# Reading a Minibinder Interface on the DUF3870 Domain-Containing Protein from Paenibacillus

Target sequence: MSGLINDISVNHNINLFENNIADYSNISNTAMFTGNARLPSGNALYEMLKVISCVIIVDLKTSTIIDASFTTLSPTANNYIRSLVIGFCLNDGFQVLAKRFDRHLHLTSKKSFIKSLEIAYQRYQDYLTEGKMKIGS

Starting design, a 70-residue minibinder: DPDDDDFDDDEDDPFAEALLVFFAQFRPISDILPRMMRTAAKKGGEITPEQVEVMERFFRQFMREFEELS

Co-folded model of the target and the binder:
């Protein structure tokens, strides 16, 4: 997929600013959540990967994704997928993100990217209910 | 692309394939940490011990979860 779709750029003007500049100035208020999903058979190179990993960095004070990255073979594809999630407030619910991916992401592994993000989202929800952060001690 | 369908990455490109797979698998953390370093350091370009600790924690967390993936 090329990473350039004019409709998405218009819909994400504020998000594009946040996507280009992740603000880690208050790094102690951030947490990382990951998710993994198996790739379906389809593209030869993606079949070799077998699994997609997703990392999101969340500002815990605002519940907002401030940075993200996915298993991709192309920086352009990664930047585009990242642009769909940066700035999203997780309190608005995962189905909003899933709909955004359905509408704007057109590739055979779309379900795997959505699933990886869903698992990261679930780990964020688990963090909230357990009151724990993943801290190396 | 029909031409690409005929070119499975078999034994002809084992090293290039291994490198592509390696970089793709680590891309999530290899993108995040440099961005943290660049924006956390701000003016002056120096990284505090607290920022290093957070970056080390995220790296260890990714590596643990990546190992569970495989």
């Amino acid at each position: 997929m090329s990473g350039l779709i004019n409709d998405i750029s218009v819909n994400h003007n504020i998000n594009l600013f946040e996507n280009n500049i992740a603000d880690y100035s208050n790094i102690s208020n951030t947490a990382m959540f990951t998710g993994n999903a198996r790739l379906p058979s389809g593209n030869a190179l993606y079949e070799m990967l077998k699994v997609i990993s997703c990392v999101i960095i969340v500002d815990l004070k605002t519940s907002t994704i401030i940075d993200a990255s996915f298993t991709t073979l192309s920086p352009t594809a990664n930047n585009y997928i990242r642009s769909l999630v940066i700035g999203f407030c997780l309190n608005d619910g995962f189905q909003v993100l899933a709909k955004r991916f359905d509408r704007h992401l057109h590739l055979t592994s779309k379900k795997s990217f959505i699933k990886s993000l869903e698992i990261a989202y679930q780990r964020y929800q688990d963090y909230l209910t357990e009151g724990k952060m993943k801290i190396g001690s | 692309d029909p031409d690409d369908d005929d070119f499975d990455d078999d034994e002809d490109d084992p090293f290039a394939e291994a490198l592509l797979v390696f970089f793709a698998q680590f891309r999530p953390i290899s993108d995040i940490l440099p961005r943290m370093m660049r924006t956390a350091a701000k003016k002056g370009g120096e990284i505090t011990p607290e920022q290093v600790e957070v970056m080390e924690r995220f790296f260890r967390q990714f590596m643990r979860e990546f190992e569970e993936l495989s």

Every structure and every outcome below is computed: a structure prediction model's score for the interface stands in for the effect of each sequence change, nothing has been measured, and whether any of these designs really binds is unknown.

## 1. V21Y + M36F

Q: Both substitutions fall on the binder's helix 2, and the starting design is the working design. Is binding better after V21Y + M36F, or not?

A: Not. Binding is predicted to be far worse, so the working design stays as it was. There, the binder's Val21 packs against the target's Met48 and Leu49, while Met36 reaches Tyr24 and Ile27 in a target loop. For the variant, the model settles on no reliable placement, so the new contacts cannot be read. Perhaps the bulkier aromatic ring at 21 does not fit where valine did, but the pair was tried together and neither change can be singled out.

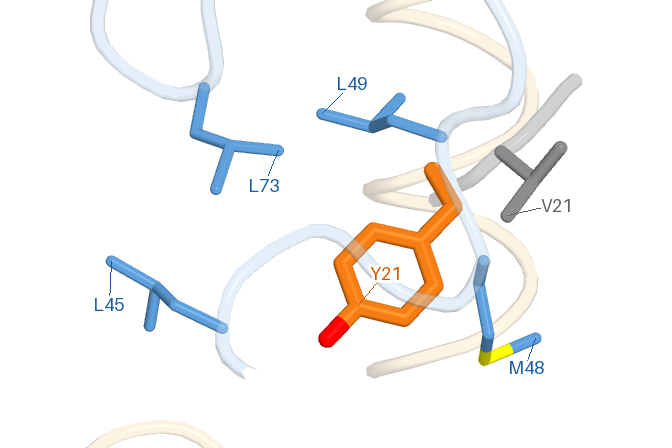
Close-up of V21Y, with the old side chain in gray, the new one in orange and target residues Leu45, Met48, Leu49 and Leu73 in blue. The close-ups each come from a single predicted structure, whose polar contacts are dashed; the discussion ignores those that don't recur across predictions.

## 2. D31R + L69P

Q: One substitution is on helix 2, the other near the end of helix 3. Tag the D31R + L69P variant with one of: better, worse, tie.

A: Worse, and by a large predicted margin; neither change is kept. In the working design, the binder's Asp31 hydrogen-bonds to the target's Ser69 and Asn78, and Leu69 packs on the target's Asn36 and Val51. The variant has no trustworthy modelled pose to compare. A plausible inference is that arginine, longer and oppositely charged, cannot stand in for aspartate, and that proline disturbs the helix. The trial does not separate the two.

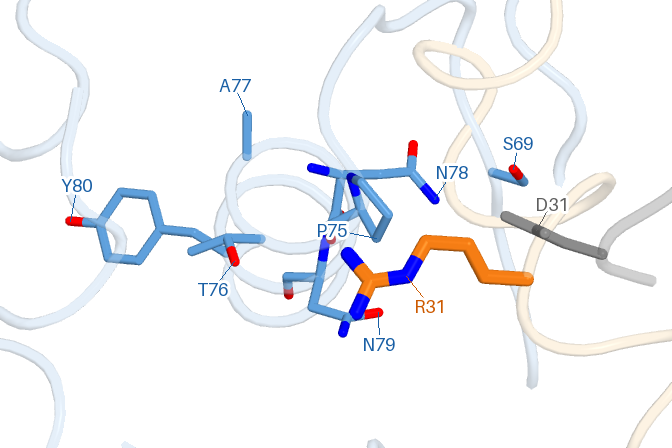
Close-up of D31R, the variant laid onto the earlier design's pose, with target residues including Ser69, Asn78 and Tyr80.

## 3. V21G + R27P

Q: Helix 2 again, with two smaller or stiffer residues. What verdict would you give V21G + R27P for binding the target?

A: Unfavourable; predicted binding goes down sharply, and the working design is unchanged. Before the change, Val21 packs on the target's Met48 and Leu49. Arg27 hydrogen-bonds to Thr72, both side chain and backbone, and packs on Pro75 and Asn78; its own backbone also bonds to Ser69. Afterwards the model offers no dependable pose. Glycine gives up valine's greasy side chain and proline tends to break helices, so either could plausibly contribute.

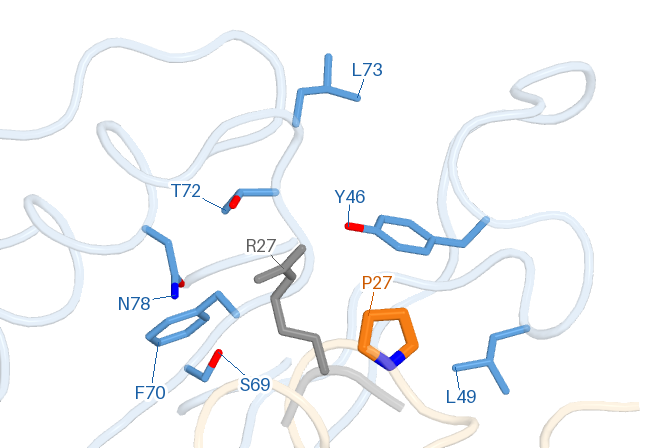
Close-up of R27P, with target residues including Ser69, Thr72 and Asn78.

## 4. A24N + P28L

Q: Two more helix 2 positions change, one gaining a polar side chain and the other losing a proline. Is binding better after A24N + P28L, or not?

A: Better, yes, and the predicted gain is large. Both substitutions are carried forward. Ala24 makes only marginal contacts, whereas Asn24 hydrogen-bonds to the target's Ser53 and to the backbone of Val51. Leu28 covers much the same strand surface as Pro28 did, Ser53, Val55, Ser69 and Phe70, and adds Cys54 while giving up Thr71. The binder also shifts: Glu17 gains a salt bridge with the target's Arg38, while Arg27 loses its backbone bond to Ser69. Leucine probably suits both the helix and this largely nonpolar patch better than proline, though the two changes share the credit.

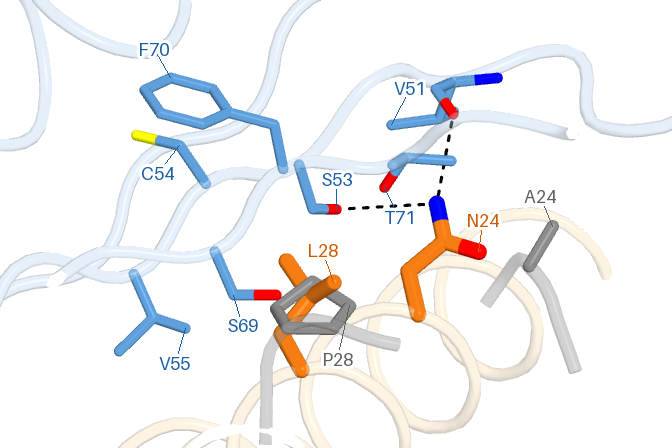
Close-up of P28L and A24N, with target residues including Val51, Ser53, Val55 and Phe70.

## 5. L28Q + E68Q

Q: The new leucine on helix 2 becomes glutamine, and a helix 3 glutamate loses its charge. Tag the L28Q + E68Q variant with one of: better, worse, tie.

A: Worse, with a large predicted drop, so Leu28 and Glu68 remain. Gln28 still packs on everything Leu28 touched, from Ser53 to Phe70, and even adds hydrogen bonds to Thr71 and the backbone of Ser53. Position 68 has no steady target contact in either version. Elsewhere, the binder's Gln61 loses its bond to the backbone of Met32. The likely lesson is that extra hydrogen bonds need not repay the cost of burying a polar side chain among greasy neighbours.

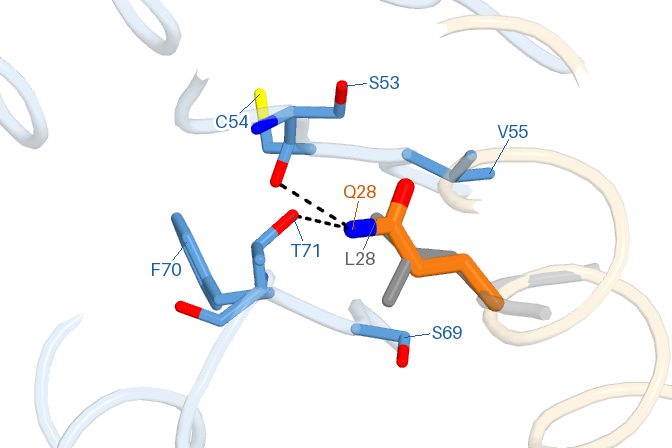
Close-up of L28Q, with target residues including Ser53, Val55, Phe70 and Thr71.

## 6. M36V + V54T

Q: Here a helix 2 methionine is shortened and a helix 3 valine becomes polar. What verdict would you give M36V + V54T for binding the target?

A: Unfavourable; binding is predicted to fall a long way, and both substitutions are dropped. Val36 keeps Tyr24 but no longer reaches Ile27, as Met36 did. Thr54 still packs on Ile27 and adds a hydrogen bond to its backbone. Further off, Asn24 loses its contacts with Ser53, and Arg35 its bond to the backbone of Ala68. Valine's shorter side chain may be part of the problem, but the pairing leaves the blame open.

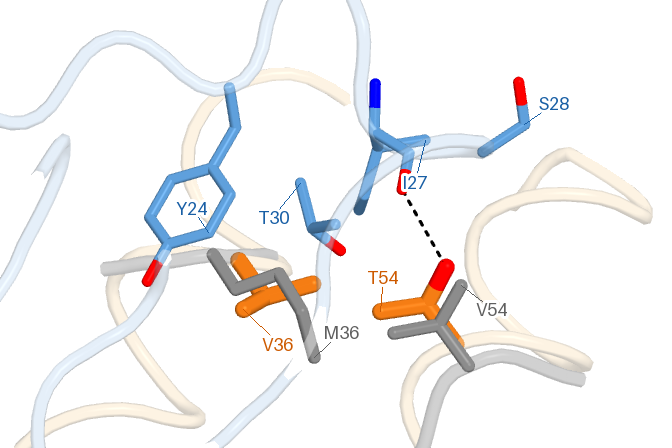
Close-up of V54T and M36V, with target residues Tyr24, Ile27, Ser28 and Thr30.

## 7. F58W + R64E

Q: Both substitutions are on helix 3, one enlarging an aromatic ring and one reversing a charge. Is binding better after F58W + R64E, or not?

A: Not. It is predicted to be worse, plainly though not drastically, and the working design keeps Phe58 and Arg64. Phe58 packs on the target's Ala31, Met32 and Ile57. Trp58 holds all three, then adds Tyr24, Thr30 and a hydrogen bond to Thr30. Residue 64 has no steady contact before or after. Asn24 and Gln61 do lose packing, on Ser53 and Met32 respectively, yet the contacts as a whole do not explain the result.

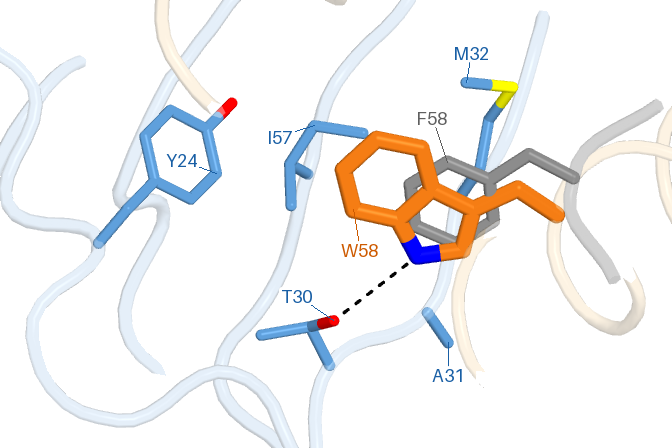
Close-up of F58W, with target residues Tyr24, Thr30, Ala31, Met32 and Ile57.

## 8. E50D + Q61N

Q: Two helix 3 side chains are each shortened by one carbon, with their chemistry otherwise kept. Tag the E50D + Q61N variant with one of: better, worse, tie.

A: Worse, and the predicted loss is large; neither is adopted. Gln61 hydrogen-bonds to the backbone of the target's Met32 and packs on that residue, while Asn61 hardly reaches it. Asp50, by contrast, packs on Ser28, where Glu50 made only slight contact. Asn24 also loses its packing on Ser53. The shorter reach at 61 is a reasonable suspect, though not an isolated one.

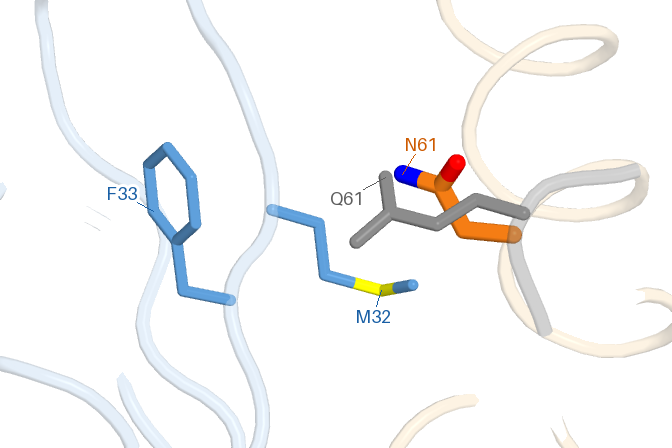
Close-up of Q61N, with target residues Met32 and Phe33.

## 9. R57G + E65D

Q: Helix 3 again, where one side chain disappears and another is shortened. What verdict would you give R57G + E65D for binding the target?

A: Unfavourable; predicted binding goes down by a large step, and the working design stands. Arg57 hydrogen-bonds to the backbone of the target's Thr30, and Glu65 to Thr34. Gly57 and Asp65 keep no steady contact at all. A new bond from the binder's Lys43 to the backbone of Ser25 does not make up for this. Both losses fit side chains too short to reach, and the trial cannot rank them.

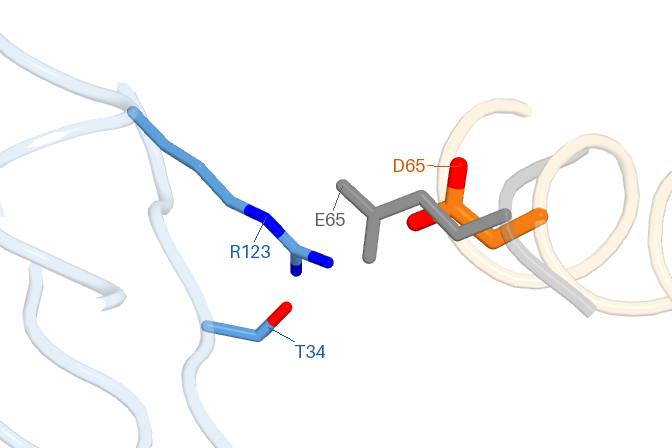
Close-up of E65D, with target residues Thr34 and Arg123.

## 10. F58E + E68G

Q: A helix 3 phenylalanine turns into a charged residue, and Glu68 becomes glycine. Is binding better after F58E + E68G, or not?

A: Not. Binding is predicted to be far worse, and both original residues stay. Phe58's packing on Ala31, Met32 and Ile57 vanishes, and Glu58 finds no steady partner. Neighbours suffer too: Val54 no longer packs on Ile27, and Arg57 and Gln61 lose their bonds to the backbones of Thr30 and Met32. A negative charge is probably a poor replacement for an aromatic ring beside nonpolar residues. Position 68 touches nothing steadily in either version.

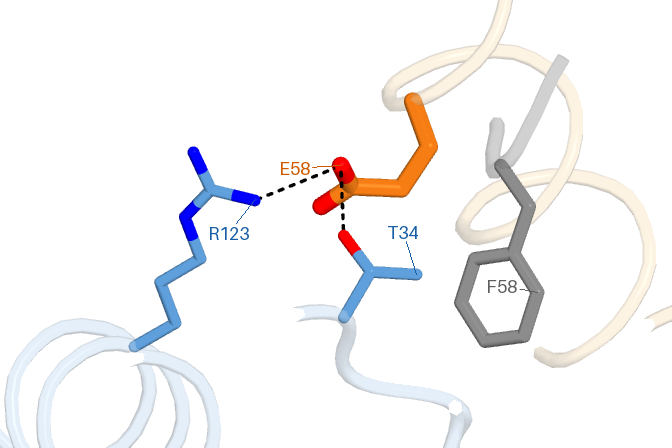
Close-up of F58E, the old binder laid onto the new pose, with target residues Thr34 and Arg123.

## 11. P2L + L20I + F62L

Q: Three substitutions now, one on each helix, all between nonpolar residues. Tag the P2L + L20I + F62L variant with one of: better, worse, tie.

A: Better, by a plain predicted margin, and all three are carried forward. Ile20 keeps Leu20's packing on the target's Lys50 and adds Val51. Position 2 has no steady target contact in either version, and position 62 goes from a slight touch on Met32 to none. Gln25 gains hydrogen bonds to the backbones of Gly35 and Cys54, and Glu65 packs on Thr34, while Phe58 lets go of Ala31. The isoleucine's extra nonpolar contact may help, but the three changes were not tested apart.

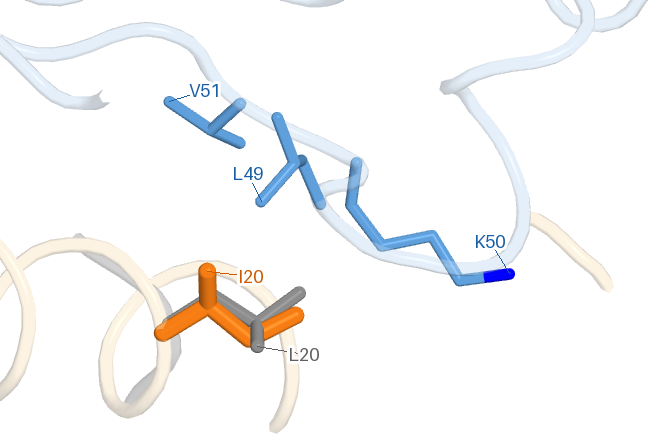
Close-up of L20I, with target residues Leu49, Lys50 and Val51.

## 12. I32W + M36W

Q: Two helix 2 residues are replaced by the largest side chain available. What verdict would you give I32W + M36W for binding the target?

A: Unfavourable; a large predicted drop, and Ile32 and Met36 are retained. Ile32 packs on Val55, Ile57, Ala68 and Ser69, but Trp32 manages only Ile57 and Asp67. Trp36 keeps Tyr24 and loses Ile27. Gln25's bonds to Gly35 and Cys54 go as well, as does Asp31's to Ser69. Tryptophan is probably too bulky for at least one of these sites.

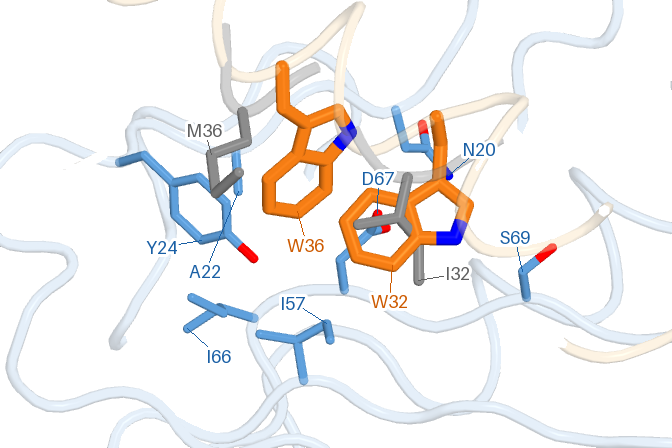
Close-up of I32W and M36W, with target residues including Tyr24, Ile57, Asp67 and Ser69.

## 13. R57K + E65K

Q: On helix 3, one positive residue replaces another, and a negative one becomes positive. Is binding better after R57K + E65K, or not?

A: Not. It is predicted to be far worse, and neither lysine is kept. Lys57 preserves the hydrogen bond to Thr30's backbone. Lys65 still bonds to Thr34, but Glu65's salt bridge with the target's Arg123 gives way to two like charges close together. That repulsion is the likeliest reason in view, although Gln25 also loses its bonds to Gly35 and Cys54.

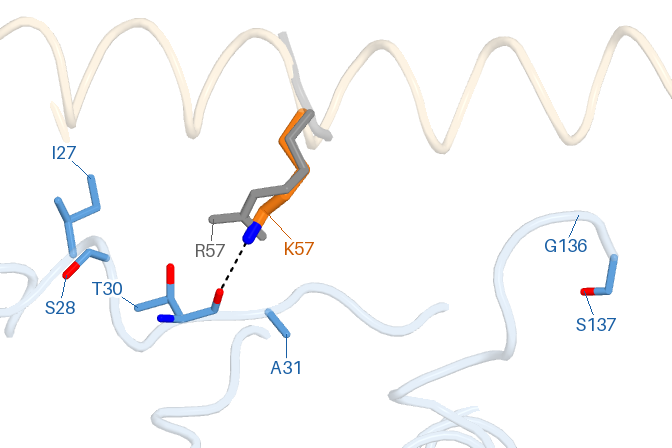
Close-up of R57K, with target residues including Ile27, Ser28, Thr30 and Ala31.

## 14. I20M + R35F + Q61L

Q: Two helix 2 residues and one on helix 3 change, with two polar side chains becoming nonpolar. Tag the I20M + R35F + Q61L variant with one of: better, worse, tie.

A: Worse, by a wide predicted margin; the working design is untouched. In it, Arg35 forms a salt bridge with the target's Asp67 and bonds to the backbone of Ala68, despite sitting near the like-charged Arg82. Gln61 holds Met32's backbone, and Ile20 packs on Lys50 and Val51. The model gives no pose for the variant that can be relied on. Phenylalanine cannot form that salt bridge, nor leucine that side-chain hydrogen bond, so both are candidates.

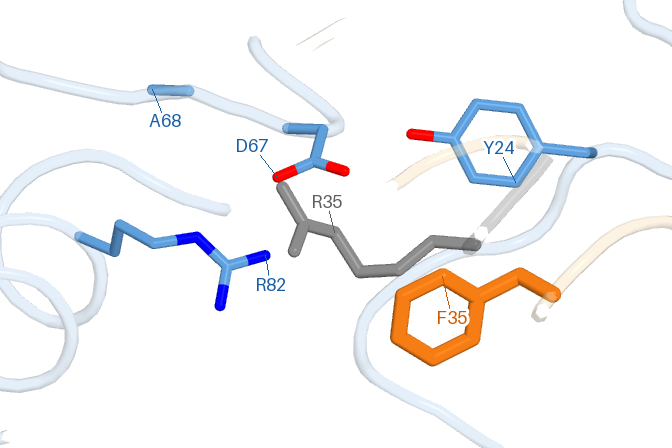
Close-up of R35F, with target residues Tyr24, Asp67, Ala68 and Arg82.

## 15. V21G + L28G + M36V

Q: Three nonpolar helix 2 side chains are trimmed. What verdict would you give V21G + L28G + M36V for binding the target?

A: Unfavourable; binding is predicted to drop heavily, and all three are rejected. Val21's packing on Asn36 and Val51 fades to a graze, and so does Leu28's broad contact, leaving traces at Val55 and Ser69. Val36 again keeps Tyr24 without Ile27. Losing this much nonpolar surface together is a fair explanation, with no way to share it out.

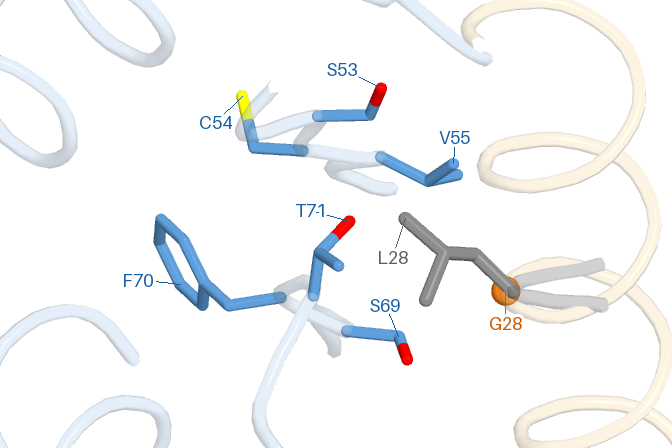
Close-up of L28G, with target residues including Ser53, Val55, Ser69 and Phe70.

## 16. E17D + M36E + Q51D

Q: Helix 2 takes a shorter acid and a new one, and helix 3 gains an acid too. Is binding better after E17D + M36E + Q51D, or not?

A: Not. Predicted binding is far worse, and the working design stays. Asp17 retains the salt bridge with the target's Arg38. Glu36, however, loses Met36's packing on Tyr24 and Ile27 and sits near Asp67, a like charge. Gln51 made only slight contact with Ile27, and Asp51 makes none that lasts. The pose shifts, and Thr39 leaves Tyr24. The charge at 36 is the likeliest culprit, but it did not change alone.

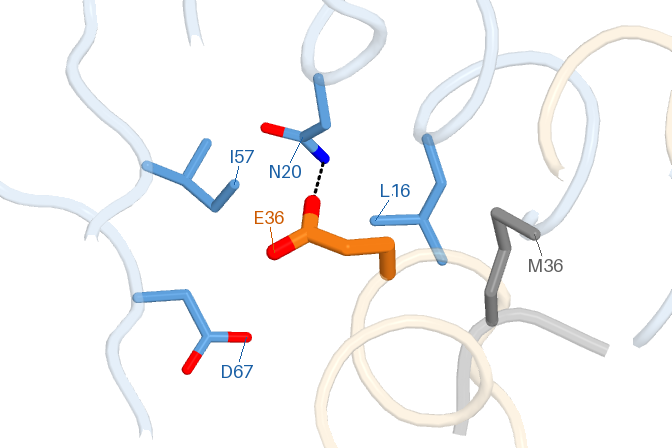
Close-up of M36E, the old binder laid onto the new pose, with target residues including Ile57 and Asp67.

## What this target wants from a binder

The best design overall carries A24N, P28L, P2L, L20I and F62L, and is predicted to bind far better than the start: DLDDDDFDDDEDDPFAEALIVFFNQFRLISDILPRMMRTAAKKGGEITPEQVEVMERFFRQLMREFEELS

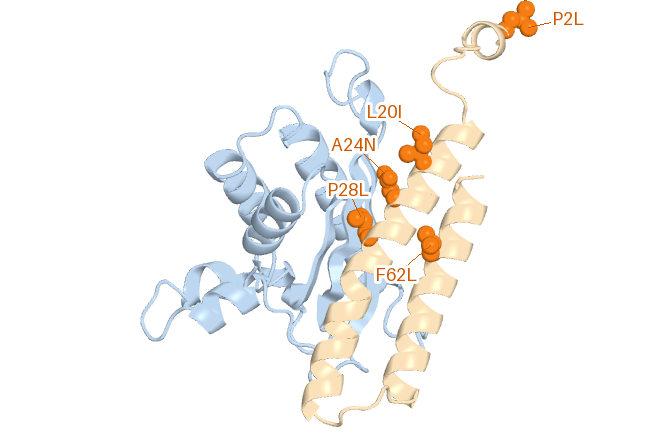
The whole final complex, target pale blue and binder pale orange, with the side chains that differ from the start shown as orange spheres.

The predictions favor a nonpolar stripe along helix 2, with Ile20, Val21, Leu28 and Ile32 lying over the target's strands and Met36 reaching the loop at Tyr24 and Ile27. Leucine at 28 looks better than proline, glutamine or glycine. Phenylalanine, valine, tryptophan and glutamate at 36 all came with large losses, though never alone.

Polar side chains seem to pay at the edges: Asn24 at Ser53, Asp31 at Ser69 and Asn78, Arg35 at Asp67. On helix 3, the predictions favor Phe58 against Met32 and Ile57, Gln61 on Met32's backbone, and a long acid at 65 that meets both Thr34 and Arg123. Arg57 bonds to Thr30's backbone, but lysine does too, so its own importance is unsettled.

What to avoid, on these predictions, is charge in the nonpolar stripe, a positive residue facing Arg123, a negative one near Asp67, and trimmed side chains where reach matters. More contacts alone are no guarantee, as F58W and L28Q show. Since every variant combined substitutions, each lesson is a well-founded guess to be tested singly.